Researcher: The target is a ribosomal L7Ae/L30e/S12e/Gadd45 family protein from Sporomusaceae: MKPDAFKVSRKVVGIKQVSKAVERGEAVTVFVAADAEPRLVQGLLALLEKHNVPLDESATMQELGRACGIEVGASAVALLRDM

The starting antibody Fv, numbered sequentially along each chain, is: VH: EVQLQQSGPELVQPGASVKISCKTSGYSFKFFLMHWVKQSHGKSLEWIGGISNFFDSISYKQSFKDKATLTVDKSSSTAYMELNSLTSEDSAVYYCATNRFAYWGQGTLVTVSA VL: DILLTQSPAILSVSPGERVSFSCRASQSIDLYMHWFQQRINGSPRLLIEYADFLASGIPSRFSGSGSGTDFTLTINSVESEDIADYYCQQSRGRLYTFGSGTKLEIK

Predicted structure:
């Protein structure tokens, strides 16, 4: 995965913020880290299925962080609709 | 409902190549990580690799790196797996699967004769 | 590679009985264990994610348990439609492996 792949995208980062975006119908695509703690992401995964939101789980937390241009890992990232 | 429709069975000679397709339907563009799985007759499942449509990234099980090539055509929502230099050990049913293996294609039988 | 060992190879039970399938990982996979059903001439069907989470549309007679290296799939009361092969699968580290399978037969 390329670093900064999401740098200029409208996005939210973190399980809580991603879950909110999914519930609001704002998320176009969601990324969940392959190495995220299962119990922390299980609720989000169920929410994604309920709302029929596309999911990519191919990246690690480190890769998702780099894609966002941040110094820490990310367990989840949502790309948002244009508003 | 999401469906994965695979291309039909292949009967090929040793040394040939085959290209298996897996087309998603029911929803126009939902799944970005497509997995491919091998099942030899009467045997267990073996993960071959996966391709992320969004990141253009490909992962292979080491034993398949020189055997399989994964590609996608984003415009037709179709994933492909090409198997090269076929031998009788490549005779198997091959599946595509996505969404954490919640959706599977019907399987494509590849038979390598003689 | 993480090896998954399923035992026994064949389970033979009567309808209505409780049955359990065992899967052991060669190293800890935390909760990254999943279970699949495959009927004859069918594609695999996801039953359980992350050791104990029942997949969408799966009957409640199916349940899973375990963590680390020892995992169990249980059918509380076996029905004739449960005749199938059952596979465990691990997903830790983005390299996936499947167990050798256990065949369920109904007497």
């Amino acid at each position: 995965m390329k670093p900064d792949a999401f740098k200029v995208s409208r996005k939210v980062v973190g399980i809580k913020q991603v879950s909110k975006a999914v519930e609001r119908g704002e998320a176009v695509t969601v990324f969940v880290a392959a190495d995220a703690e299962p119990r922390l992401v299980q609720g989000l995964l169920a929410l994604l299925e309920k709302h029929n939101v596309p999911l990519d789980e191919s990246a690690t937390m480190q890769e998702l962080g780099r894609a966002c241009g941040i110094e820490v890992g990310a367990s989840a990232v949502a790309l948002l609709r244009d508003m | 409902e999401v469906q994965l429709q695979q291309s039909g069975p292949e009967l090929v000679q040793p040394g040939a190549s085959v290209k298996i397709s897996c087309k998603t339907s029911g929803y126009s563009f939902k799944f970005f990580l497509m997995h491919w799985v091998k099942q030899s007759h009467g045997k267990s499942l073996e993960w071959i690799g996966g391709i992320s449509n969004f990141f253009d990234s490909i992962s292979y099980k080491q034993s398949f790196k020189d055997k399989a090539t994964l590609t996608v055509d984003k415009s037709s929502s179709t994933a492909y797996m090409e198997l090269n230099s076929l031998t009788s050990e490549d005779s198997a049913v091959y599946y595509c699967a996505t969404n954490r293996f919640a959706y599977w294609g019907q399987g494509t039988l590849v038979t390598v004769s003689a | 590679d993480i090896l998954l060992t399923q035992s026994p190879a064949i389970l033979s039970v009567s309808p209505g009985e409780r049955v359990s399938f065992s899967c052991r990982a060669s190293q800890s996979i935390d909760l990254y264990m999943h279970w699949f059903q495959q009927r004859i001439n069918g594609s695999p069907r996801l039953l359980i994610e992350y050791a104990d989470f029942l997949a969408s549309g799966i009957p409640s007679r199916f349940s899973g348990s375990g963590s680390g290296t020892d995992f169990t799939l249980t059918i509380n009361s076996v029905e004739s439609e449960d005749i199938a092969d059952y596979y465990c699968q691990q997903s830790r580290g983005r390299l996936y492996t499947f167990g050798s399978g256990t065949k369920l037969e109904i007497k």

Modeller: All structures and outcomes here are computed, so they are plausible predictions that no measurement has verified.

Researcher: Heavy-chain Phe32 touches target Pro54, while heavy-chain Phe54 and Phe55 share target Phe6 and Phe31. Will heavy-chain F32Q, F54L and F55Y let the binder engage more strongly?

Modeller: No, far less strongly, by prediction. No reliable binding arrangement emerges, so contacts cannot explain the loss.

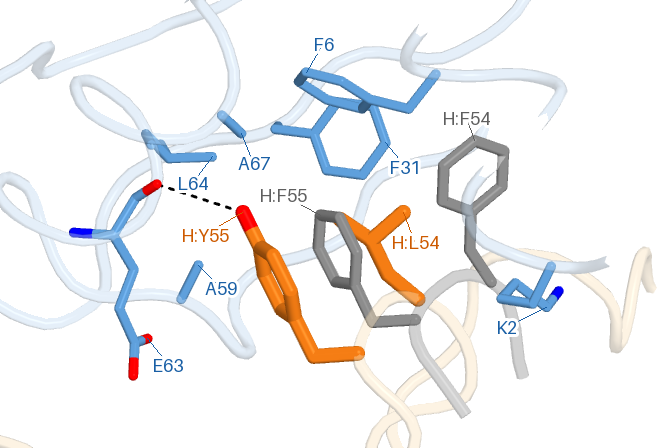
Heavy-chain F55Y and F54L near target Phe6 and Phe31, with old side chains gray, new ones orange and target residues blue. Here and below, any dashes link polar atoms that lie close in one sampled model; the description keeps to bonds found in a majority of the models.

Researcher: Heavy-chain Tyr27 meets target Asn52, and light-chain Tyr50 meets target Pro38 and Leu45. I'm curious whether heavy-chain Y27H with light-chain Y50R holds the target more firmly than the starting design.

Modeller: No, less firmly, in the model. The new contacts are uncertain, and either substitution could be responsible.

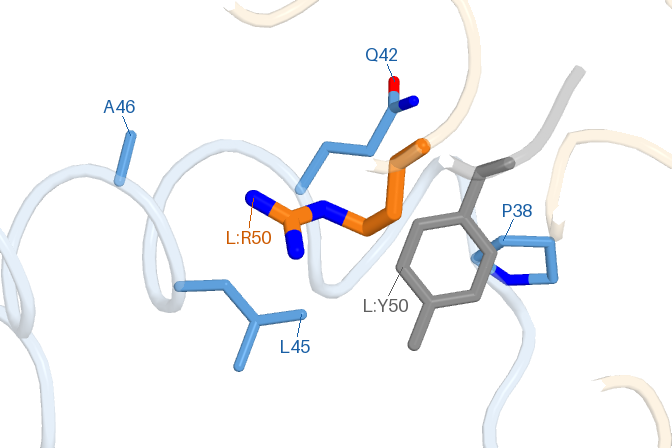
Light-chain Y50R near target Pro38 and Leu45.

Researcher: Heavy-chain Y27P and F54W replace that same Tyr27 and the ring against target Phe6, Phe31 and Leu79. How would you describe their impact?

Modeller: Negative, the prediction suggests. Tryptophan keeps those neighbours, and heavy-chain Phe55 gains a backbone hydrogen bond to target Met1, but proline makes no lasting contact. Losing the tyrosine or accommodating a larger ring may be costly.

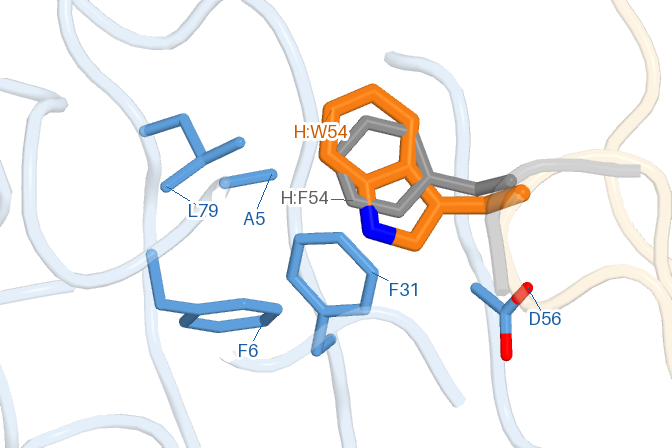
Heavy-chain F54W near target Phe6, Phe31 and Leu79.

Researcher: Heavy-chain Y27N, F32Y and F54P change residues touching target Asn52, Pro54 and the Phe6 patch, respectively. Do you estimate that they strengthen, weaken or preserve binding?

Modeller: They weaken it greatly, by this estimate. The complex is too uncertain to interpret, though proline could distort its loop.

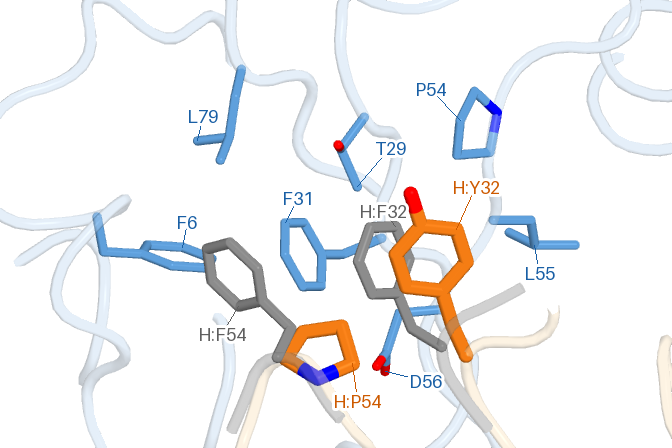
Heavy-chain F54P and F32Y near target Phe6, Phe31 and Pro54.

Researcher: In the heavy chain, Tyr27 touches target Asn52, Lys30 has no steady partner, and Phe55 touches target Met1, Phe6, Phe31 and Asp56. Will Y27K, K30R and F55K make it engage more strongly?

Modeller: No, predicted binding is far weaker, with no dependable placement. Lysine may suit the largely hydrophobic patch poorly. The starting design remains the best design so far.

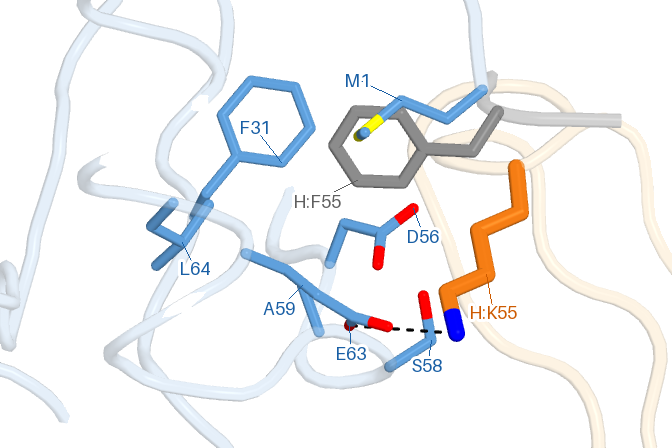
Heavy-chain F55K near target Met1, Phe31 and Asp56.

Researcher: Heavy-chain Leu33 rests against target Glu57 and Ser58. Light-chain Tyr32 touches target Pro38 and hydrogen-bonds to the Ala36 backbone, while light-chain Ala55 lacks a regular contact. Does heavy-chain L33Q with light-chain Y32R and A55K leave the target bound more firmly?

Modeller: Yes, far more firmly, as modelled, and all three carry forward. The glutamine touches target Asp56 and hydrogen-bonds to the Glu57 backbone. The arginine bonds to the backbone of target Ala34 and Ala36, and the lysine forms a salt bridge with target Glu49. Light-chain Tyr50 also gains hydrogen bonds to target Gln42 and Glu57. Matching donors to backbone oxygens and an acidic side chain probably helps, though no single substitution can take the credit.

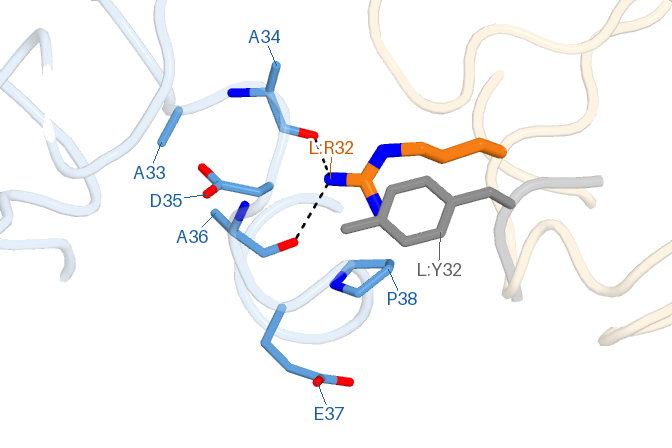
Light-chain Y32R near target Ala34, Ala36 and Pro38.

Researcher: Heavy-chain Asn99 bonds to the backbone of target Leu55, light-chain Arg32 holds those alanines, and light-chain Leu54 has no stable contact. What is the impact of heavy-chain N99R with light-chain R32V and L54I?

Modeller: Strongly negative, by prediction. The new arginine bonds to target Asn52 and Val53 instead, valine only touches target Pro38, and isoleucine stays unengaged. Valine's side chain cannot donate hydrogen bonds, which may explain part of the loss.

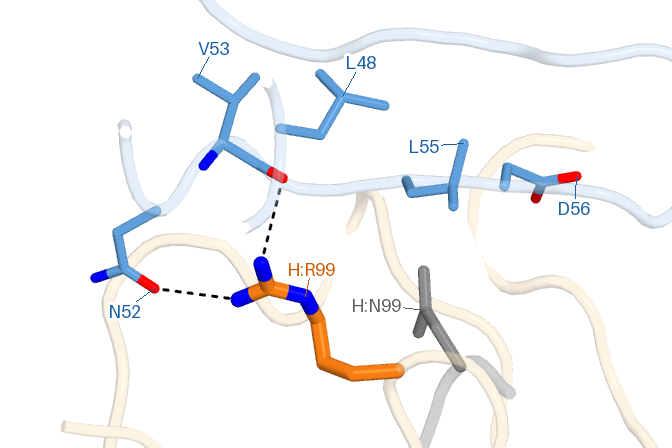
Heavy-chain N99R near target Asn52, Val53 and Leu55.

Researcher: Heavy-chain Phe55 now contacts target Met1, Phe6, Phe31 and Ala59, and light-chain Phe53 covers target Leu45, Ala46 and Glu49. What is your estimate for heavy-chain F55H with light-chain F53M?

Modeller: Computed binding weakens sharply. Histidine keeps target Met1 and bonds to Ser58 but leaves both target phenylalanines, while methionine loses target Glu49. The added hydrogen bond seemingly cannot repay the lost packing.

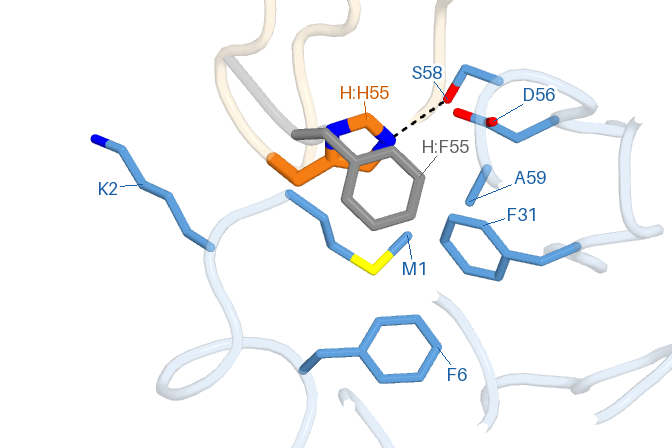
Heavy-chain F55H near target Met1, Phe6, Phe31 and Ser58.

Researcher: Heavy-chain Ser52 hydrogen-bonds to target Asp56, light-chain Arg32 holds the target backbone, and light-chain framework residue Glu49 grazes target Leu45. Will heavy-chain S52E with light-chain R32G and E49F give stronger engagement?

Modeller: No, much weaker engagement is predicted, with the geometry unresolved. Glutamate might repel target Asp56, and glycine has no side chain to replace arginine's bonds.

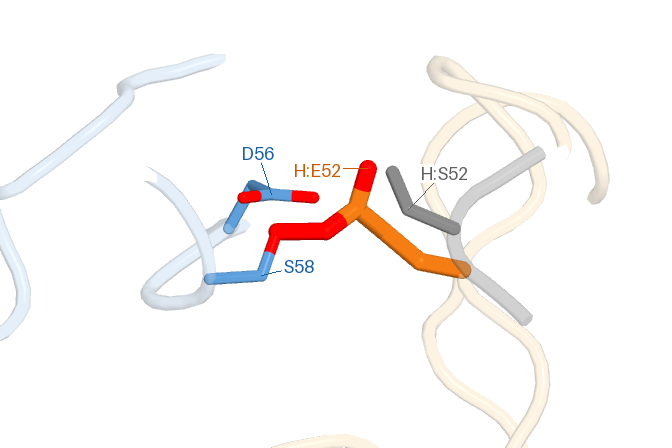
Heavy-chain S52E near target Asp56 and Ser58.

Researcher: Heavy-chain Phe32 now lacks a steady contact, while heavy-chain Phe55 sits against the target's Met1, Phe6 and Phe31 patch. I'm curious whether F32L and F55L hold the target more firmly than the best design so far.

Modeller: Yes, more firmly, in the model, so both are kept. Heavy-chain Leu32 reaches target Pro54. Heavy-chain Leu55 retains that patch and adds a backbone-to-backbone hydrogen bond with target Lys2, while heavy-chain Tyr27 bonds to the backbone of target Val28. Together, the leucines may let the loops settle closer while preserving hydrophobic contact.

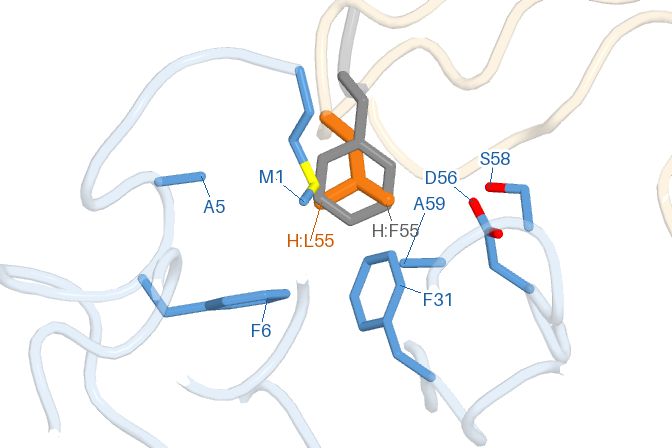
Heavy-chain F55L near target Met1, Phe6 and Phe31.

Researcher: Heavy-chain F54L and L55D replace the ring touching target Ala5, Phe6, Phe31 and Leu79, and that new leucine beside it. How would you describe this step's impact?

Modeller: Very negative, as computed. Heavy-chain Leu54 keeps only target Phe31, and the aspartate finds no lasting partner. Heavy-chain Arg100 gains a salt bridge to target Glu57, but uncovering the hydrophobic patch probably outweighs it.

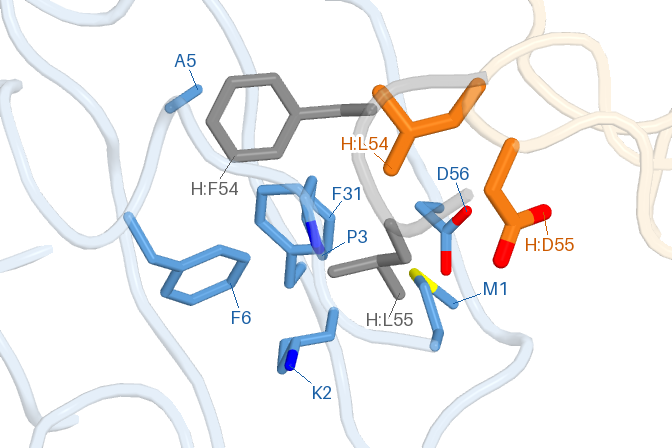
Heavy-chain F54L and L55D near target Met1, Phe6 and Phe31.

Researcher: Heavy-chain Gln33 touches target Asp56, and heavy-chain Phe54 covers that patch. Light-chain Arg94 contacts target Ala34 and Ser58 and pairs with Glu63. Do heavy-chain Q33H and F54L with light-chain R94H strengthen, weaken or preserve binding?

Modeller: They weaken it greatly, by this estimate. Heavy-chain His33 only brushes the target, and the leucine loses target Phe6 and Leu79. Light-chain His94 keeps a hydrogen bond to the target's Ser58 backbone but loses the salt bridge. Reduced packing and charge pairing may both contribute.

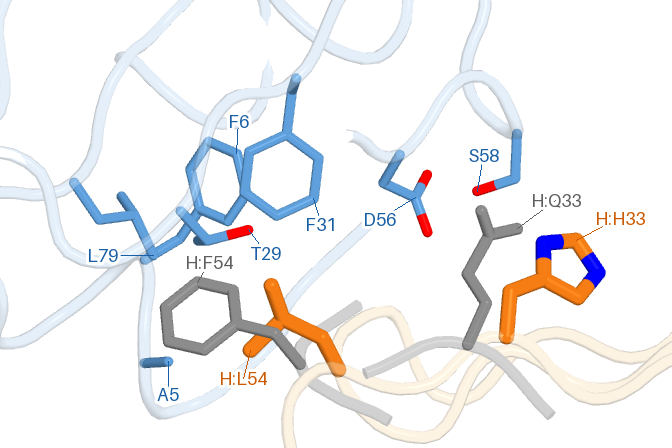
Heavy-chain F54L and Q33H near target Phe6, Phe31 and Asp56.

Researcher: Light-chain Arg32 bonds to target Ala34 and Ala36, and light-chain Tyr50 spans target Pro38, Val41, Gln42, Leu45 and Glu57. Will R32D and Y50R let the binder engage more strongly?

Modeller: No, far less strongly, by prediction. Aspartate merely skims target Pro38, and the new arginine retains only target Leu45. Aspartate cannot donate to backbone oxygens, and arginine probably fits poorly where tyrosine supplies both a ring and a hydroxyl.

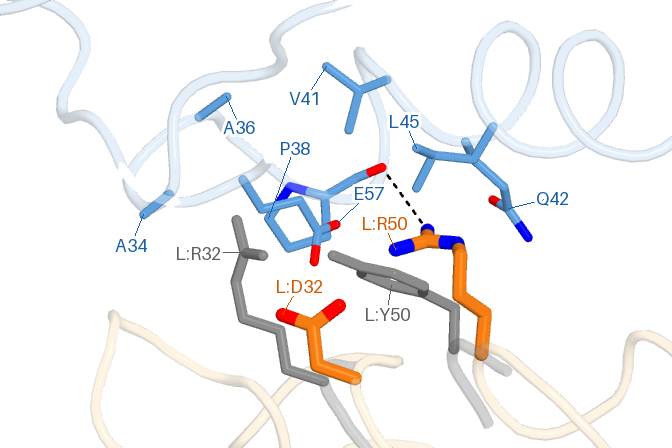
Light-chain Y50R and R32D near target Ala36, Pro38 and Leu45.

Researcher: Heavy-chain Ser57 touches target Met1, and heavy-chain Tyr103 just reaches target Asn52. Do S57L and Y103D leave the target bound more firmly?

Modeller: No, about as firmly, in the model, and neither is kept. Leucine touches target Met1 and Ser58, while aspartate has no steady contact. Both positions may be peripheral, although opposing effects could cancel.

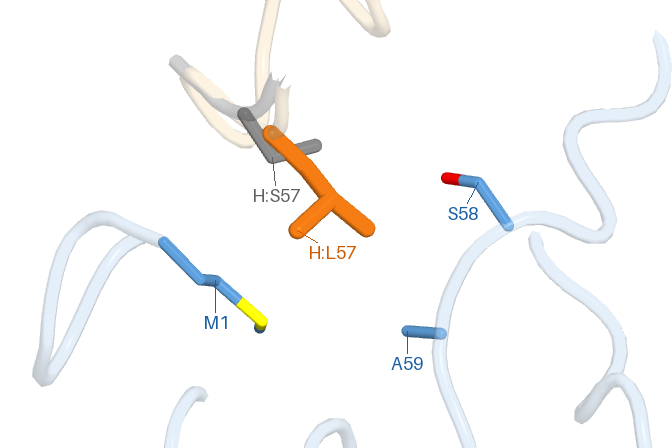
Heavy-chain S57L near target Met1 and Ser58.

Researcher: Heavy-chain Phe54 covers the target's Phe6 patch, and heavy-chain Arg100 lies against target Leu55. What is the impact of F54S with R100K?

Modeller: Strongly negative, the model suggests. Lysine keeps target Leu55 and adds Glu57, but serine retains only target Phe31, and heavy-chain Tyr27, Phe31 and Leu32 lose contacts. Removing the ring plausibly loosens the neighbouring loop too.

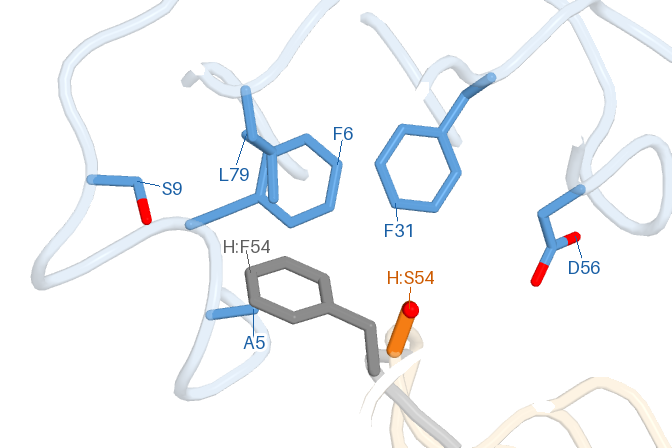
Heavy-chain F54S near target Phe6, Phe31 and Leu79.

Researcher: Which design comes out best overall?

Modeller: The one with heavy-chain F32L, L33Q and F55L and light-chain Y32R and A55K, predicted to bind far better than the start: VH: EVQLQQSGPELVQPGASVKISCKTSGYSFKFLQMHWVKQSHGKSLEWIGGISNFLDSISYKQSFKDKATLTVDKSSSTAYMELNSLTSEDSAVYYCATNRFAYWGQGTLVTVSA VL: DILLTQSPAILSVSPGERVSFSCRASQSIDLRMHWFQQRINGSPRLLIEYADFLKSGIPSRFSGSGSGTDFTLTINSVESEDIADYYCQQSRGRLYTFGSGTKLEIK

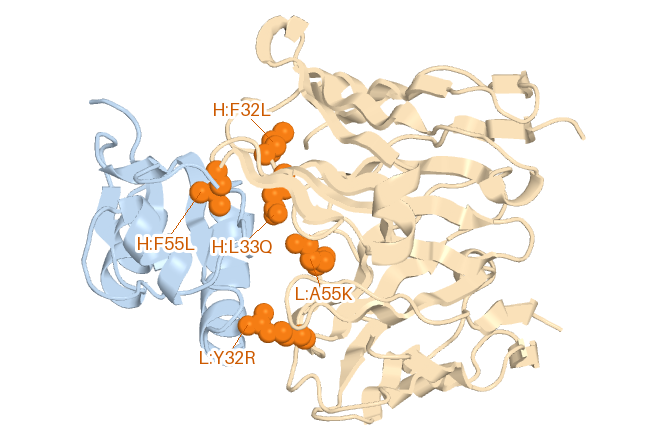
The final complex, with the target pale blue, the binder pale orange and side chains that differ from the start as orange spheres.

Researcher: What does this target want from a binder?

Modeller: The predictions favor hydrophobic cover over target Met1, Phe6, Phe31 and Leu79, supplied by heavy-chain Phe54 and Leu55, with heavy-chain Tyr27 and Leu32 against target Pro54. Around target Asp56, they favor neutral polar side chains, heavy-chain Gln33 and Ser52. In the light chain, they favor Arg32 donating to the target backbone, Tyr50 combining packing with hydrogen bonds, and positive Lys55 and Arg94 opposite target Glu49 and Glu63.

They argue against replacing heavy-chain Phe54, putting polar or charged groups at heavy-chain position 55, or giving up light-chain Arg32 or Tyr50. Because every step combines substitutions, each of these preferences remains an inference.